The target is small ubiquitin-related modifier 1-B from Xenopus laevis: MSDQEAKPSSEDLGDKKEGGDYIKLKVIGQDSSEIHFKVKMTTHLKKLKESYCQRQGVPMNSLRFLFEGQRISDHQTPKELGMEEEDVIEVYQEQTGG

The starting binder is an antibody Fv: VH: QVQLQESGPGLVKPSETLSLTCTVSGFSIDDAILHWVRQAPGKGLEWLGVIILGINPHYNTPFTSRLTISVDTSKNQFSLKLSSVTAADTAVYYCARDASFSPAHWGQGTLVTVSS VL: EIVLTQSPDFQSVTPKEKVTITCRASQSVGKLLHWYQQKPDQSPKLLIKHASKLESGIPSRFSGSGSGTDFTLTINSLEAEDAATYYCQQYHNNRLTFGQGTKLEIK

Computed backbone of the complex, before any changes:
């Protein structure tokens, strides 16, 4: 059945500050489920990865996070990657056991 | 600079296996999401399948019994094998790299004709 | 499985006209609907991703809109070079489908 659209957005969508300190990023998994995060342009994306993994109940090293086809490193920031409001991060499960 | 190039025989006999290779550069094939798409002459685009991050293939439903997509990271190549071909498999075959749920970088395509 | 139905299948168009192509999905794809242009003997070229985000290098006369099941590609002042076949595409649950295509020709 194909009702796996991401209807309920993430509950960790906080208030968006005026003045552009934060952007909303959409994190979309292989099942097309969608969780939204608001992050500062200078936040190390490790925090986003950790929050997502905690929500999913999986270890940090079990998932790969991609932006525009490139793996996101823990130390990278939205600013360094040129991310904008509503940009999409893809998440895939690491191959850890077949 | 992202580049993809299809290669393989242009003619395949019915009932045999069509085998194509896509050679890639400008990105790590281990971290990539890579598609095969084909287009019969005068027809629309038909998605065949994807290999995700080098090891996890998913195939379009009509092809699940005939299609294998695989990767050889040592050669920066990924491959398509389509068994038991018929004239209906005559098409231009494209490889493409996904960027954000969309095949964004495409090879130039290679025509494969299935004929006796 | 998500079926994408484009309309029209074919349209003969005059330069400088505004052209609208639609794509309807059989179930919601949110904003994850993308548009391609394919000229004869060429690979498809990504024009618009995520319903409305224009790819780098694509002329601003192209725009996209829509969400859920109903999507539109608009060419605001058609140029002769825009004669091509246009496809919409979605990717849901590791399954990708294209619309059947809309062919634009110059009158």

The site spans target strands bearing Ile28, Leu66, Val88 and Tyr92, along with nearby loops. Its charges include basic Arg64 and Arg71 and acidic Glu68, Asp87 and Glu90. Numbering is sequential along each chain; binder residues are marked heavy or light, and unmarked residues are the target's.

No binding has been measured, and all structures and outcomes here are computed. Each variant is built on and compared with the reference, the best design so far.

Heavy D31E/R97L and light N93L on the binder: predicted binding is sharply down against the reference. Originally, heavy Asp31 forms salt bridges with Arg64 and Arg71, heavy Arg97 hydrogen-bonds to the Gly69 backbone, and light Asn93 contacts Asp31 and Ser32. The variant cannot be placed reliably, so its contacts cannot explain the loss.

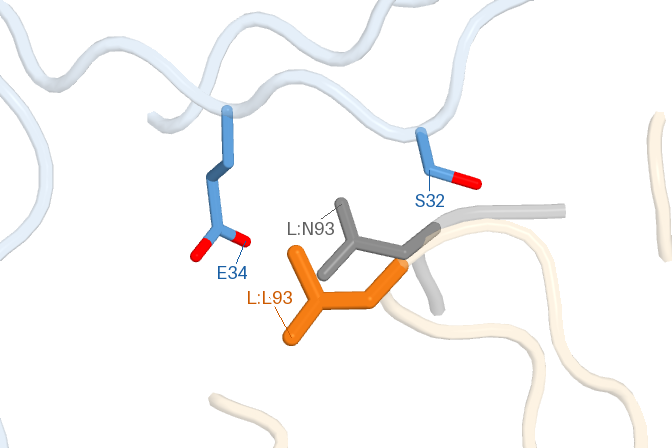
Light N93L near target Ser32 and Glu34, with the old binder laid onto the new pose (old side chain gray, new orange, target blue). These views use one predicted model apiece and draw its polar contacts as dashes; the text goes by what most predictions agree on, which may be fewer bonds.

Once heavy I33V/I55E and light N94L are made, the binder is expected to grip more loosely than the reference. The shorter heavy Val33 keeps Tyr92 but loses Leu66. Heavy Glu55 trades packing against Gln95 for a salt bridge to Arg64, while heavy Asp31 loses its own, so the new charge may merely displace an existing partner.

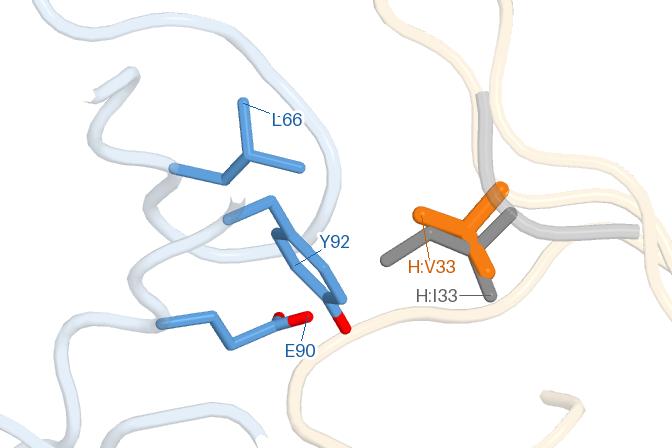
Heavy I33V with target Leu66, Glu90 and Tyr92.

The predicted effect of light S28N on binding is neutral. A position with no steady partner now hydrogen-bonds to Glu5, but packing against Leu66 and Glu68 lapses elsewhere. The starting design remains the reference.

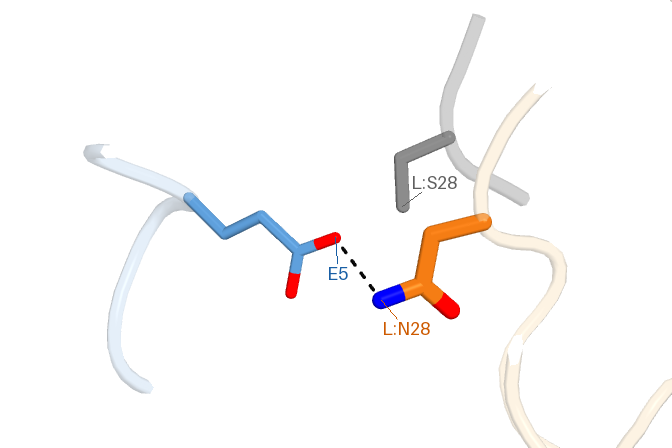
Light S28N with target Glu5.

After heavy N56T and light G30N/Y91F, the modelled binder holds on more tightly, and this variant becomes the reference. Light Phe91, lacking tyrosine's hydroxyl, gains contact with Gln30, as does the backbone of light Asn93. Light Asn30 only grazes Ser32 and Glu34, and heavy Thr56 gives up a faint contact with Gln95. No single mutation can be credited.

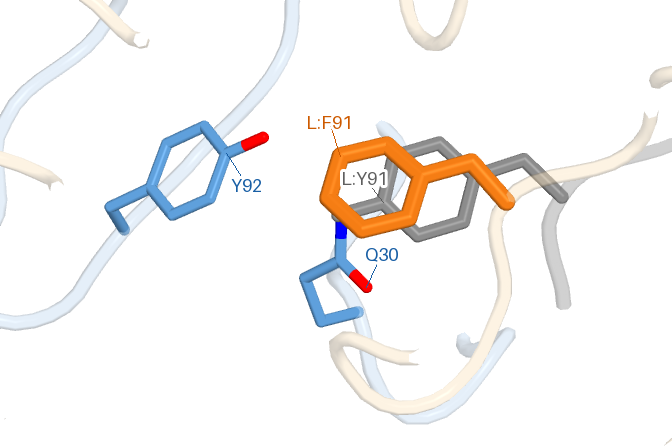
Light Y91F with target Gln30 and Tyr92.

Heavy I33V/D98Q appears to improve predicted binding greatly, and both mutations are carried forward. Heavy Asp98 holds a negative charge close to Glu90, whereas neutral glutamine hydrogen-bonds to both Glu90 and Tyr92. Heavy position 33 touches Tyr92 either way. Replacing repulsion with hydrogen bonds is the likely explanation, although the mutations are not tested separately.

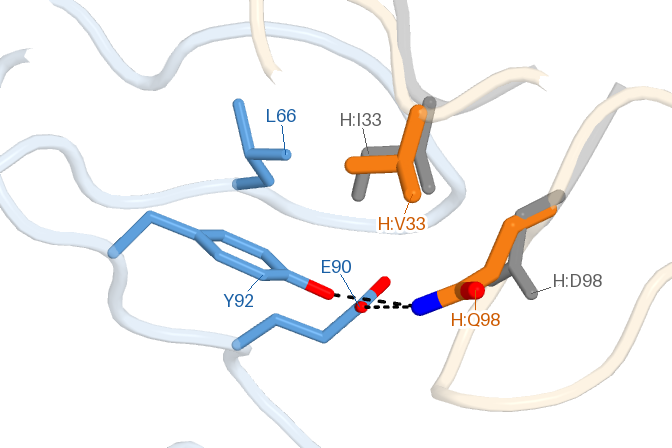
Heavy I33V/D98Q with target Leu66, Glu90 and Tyr92.

Light F91Y on the binder: computed binding is level with the reference. Light Phe91 by now rests against Tyr92, while the restored tyrosine only brushes Tyr92 and Ser32. Either ring seems acceptable, and phenylalanine stays.

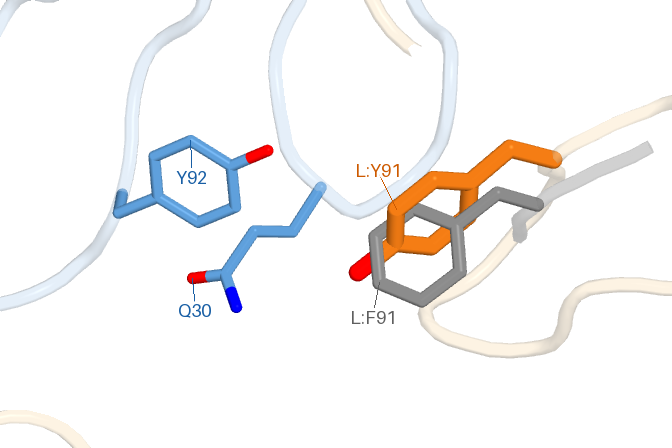
Light F91Y with target Gln30 and Tyr92.

Once heavy I52N/F101H and light F91D are made, the predicted grip is far looser. Heavy Asn52 loses Gln95, heavy His101 loses Val88, and light Asp91 loses Tyr92. Three hydrophobic side chains turn polar together, plausibly leaving the target's nonpolar surface poorly covered.

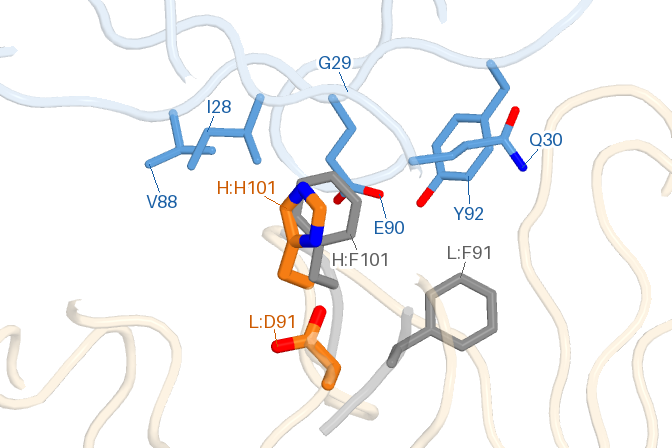
Heavy F101H and light F91D with target Ile28, Val88, Glu90 and Tyr92.

After heavy I55M and light N30G, the binder is expected to hold on about as tightly as the reference, which stands. Heavy Met55 keeps Gln95 but loses Thr96. Light Gly30 lacks the asparagine's hydrogen bond to the Ser32 backbone, suggesting that this bond contributes little.

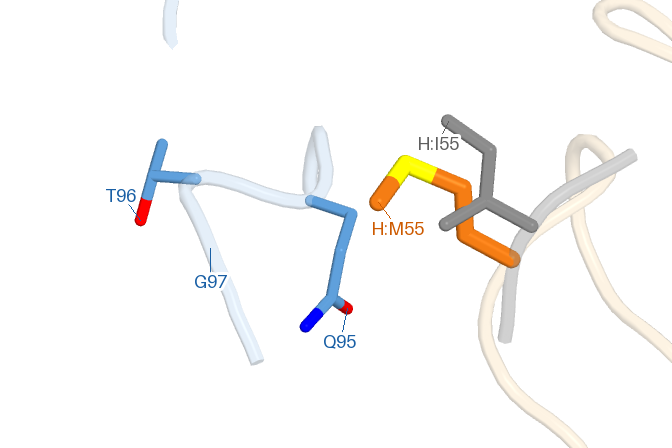
Heavy I55M with target Gln95, Thr96 and Gly97.

Heavy D30K/A99H appears to impair predicted binding. The heavy position 30 backbone still bonds to Arg64, and heavy position 99 still lies against Glu68, but some packing with Arg71 and Gln95 disappears elsewhere. A lysine near the target's arginines may be unfavorable, though the direct contacts do not settle the cause.

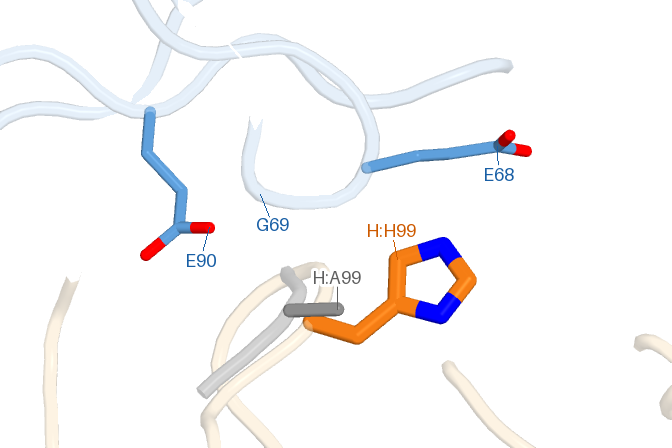
Heavy A99H with target Glu68, Gly69 and Glu90.

Heavy A99L/F101H on the binder: predicted binding is flat, and neither mutation is kept. Heavy Leu99 meets Glu68 as alanine does. Heavy His101 retains Ile28 and exchanges the Val88 and Glu90 contacts for a hydrogen bond to the Gly29 backbone. Histidine thus seems tolerable here, at least alongside this leucine.

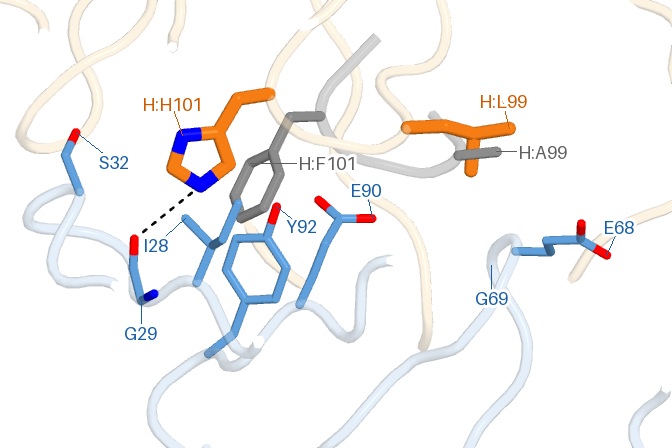
Heavy A99L/F101H with target Ile28, Gly29, Glu68 and Glu90.

Once heavy S100H/F101H and light H50M are made, the modelled binder grips more loosely than the reference. Heavy His100 still bonds to Glu68 but loses serine's backbone bond to Glu90. Heavy His101 leaves Val88 and adds a bond to Glu90, while light Met50 preserves its position's contact with Val88. Extra bulk at heavy position 100 may unsettle the loop.

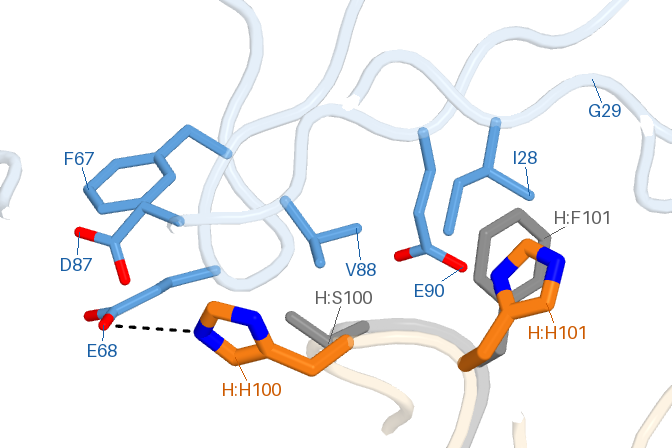
Heavy S100H/F101H with target Ile28, Glu68, Val88 and Glu90.

The computed effect of heavy I52F/A99H with light V29N is neutral, leaving the reference unchanged. Heavy Phe52 keeps Tyr92 and trades Gln95 for Arg64 and Leu66, heavy His99 adds a hydrogen bond to Glu68, and light position 29 remains without a steady partner. Losses elsewhere around Arg64 may offset the gains.

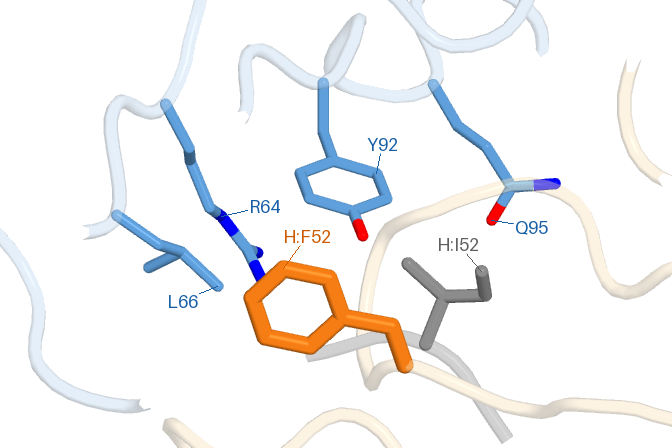
Heavy I52F with target Arg64, Leu66, Tyr92 and Gln95.

After heavy L53S/S100E and light N93S, the binder is predicted to hold on far more loosely. Heavy Glu100 replaces serine's hydrogen bond to Glu68 with a negative charge near both Glu68 and Asp87. Heavy Ser53 loses leucine's packing against Arg64 and Gln95, while light Ser93 keeps the backbone bond to Gln30. Repulsion and lost packing may both contribute.

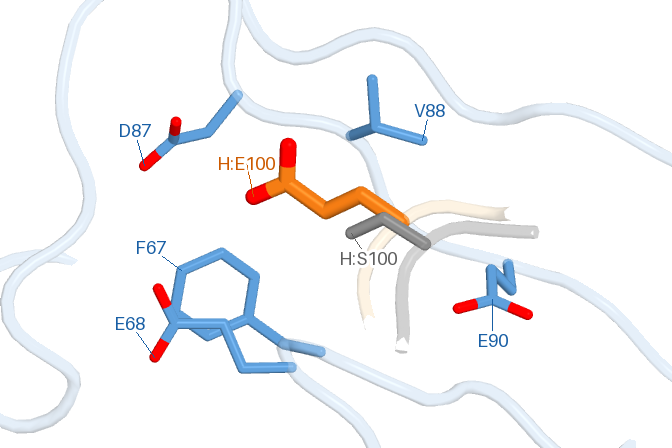
Heavy S100E with target Glu68, Asp87, Val88 and Glu90.

Heavy I55M alone appears to have no real effect on predicted binding, so isoleucine stays. Methionine again retains Gln95 and loses Thr96, suggesting that either hydrophobic side chain serves beside the target's tail.

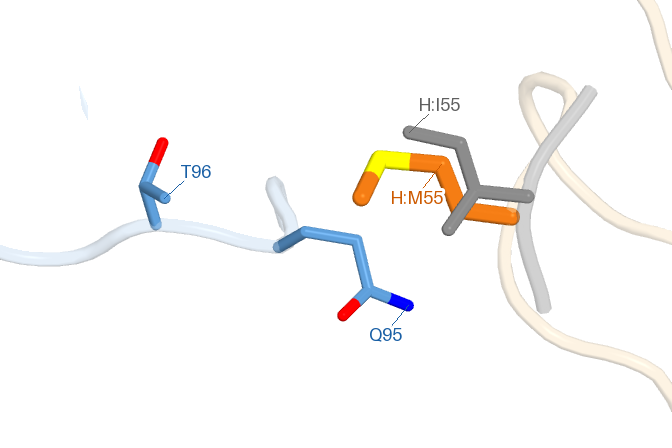
Heavy I55M with target Gln95 and Thr96.

Light N94L on the binder: predicted binding is up, and the mutation is kept. Asparagine's hydrogen bond to Gln30 gives way to leucine packing against Tyr92, probably covering more of that ring, while heavy Gly54 gains a backbone bond to Gln95. The earlier loss with light N94L may therefore reflect its companions, particularly heavy I55E, or the different background.

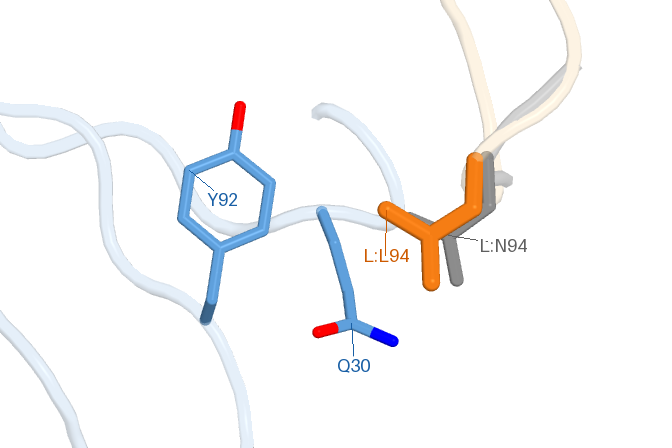
Light N94L with target Gln30 and Tyr92.

The best design carries heavy I33V/N56T/D98Q and light G30N/Y91F/N94L, and is predicted to bind far better than the start, with a confidently modelled interface: VH: QVQLQESGPGLVKPSETLSLTCTVSGFSIDDAVLHWVRQAPGKGLEWLGVIILGITPHYNTPFTSRLTISVDTSKNQFSLKLSSVTAADTAVYYCARQASFSPAHWGQGTLVTVSS VL: EIVLTQSPDFQSVTPKEKVTITCRASQSVNKLLHWYQQKPDQSPKLLIKHASKLESGIPSRFSGSGSGTDFTLTINSLEAEDAATYYCQQFHNLRLTFGQGTKLEIK

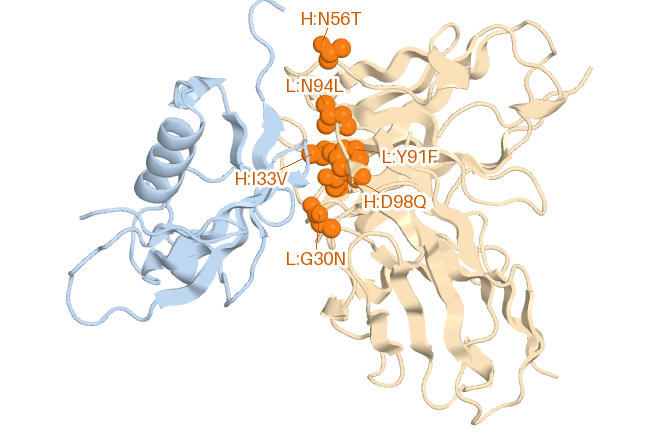
The final complex, target pale blue and binder pale orange, with side chains that differ from the start as orange spheres.

The predictions favor nonpolar cover for Tyr92, supplied by heavy Val33 and Ile52 and light Phe91 and Leu94, and a ring at heavy position 101 against Ile28. Beside Glu68 and Glu90 they favor uncharged hydrogen-bonding side chains, namely heavy Gln98 and the small heavy Ser100. Around this center, heavy Asp31 pairs with Arg71, light Lys49 with Glu68 and light Lys53 with Asp87, while heavy Arg97 bonds to the target backbone.

They disfavor acids at heavy positions 98 and 100, and the loss of several hydrophobic contacts at once. Lysine at heavy position 30 and glutamate at heavy position 55 are also suspect, although all these cautions rest on combined mutations.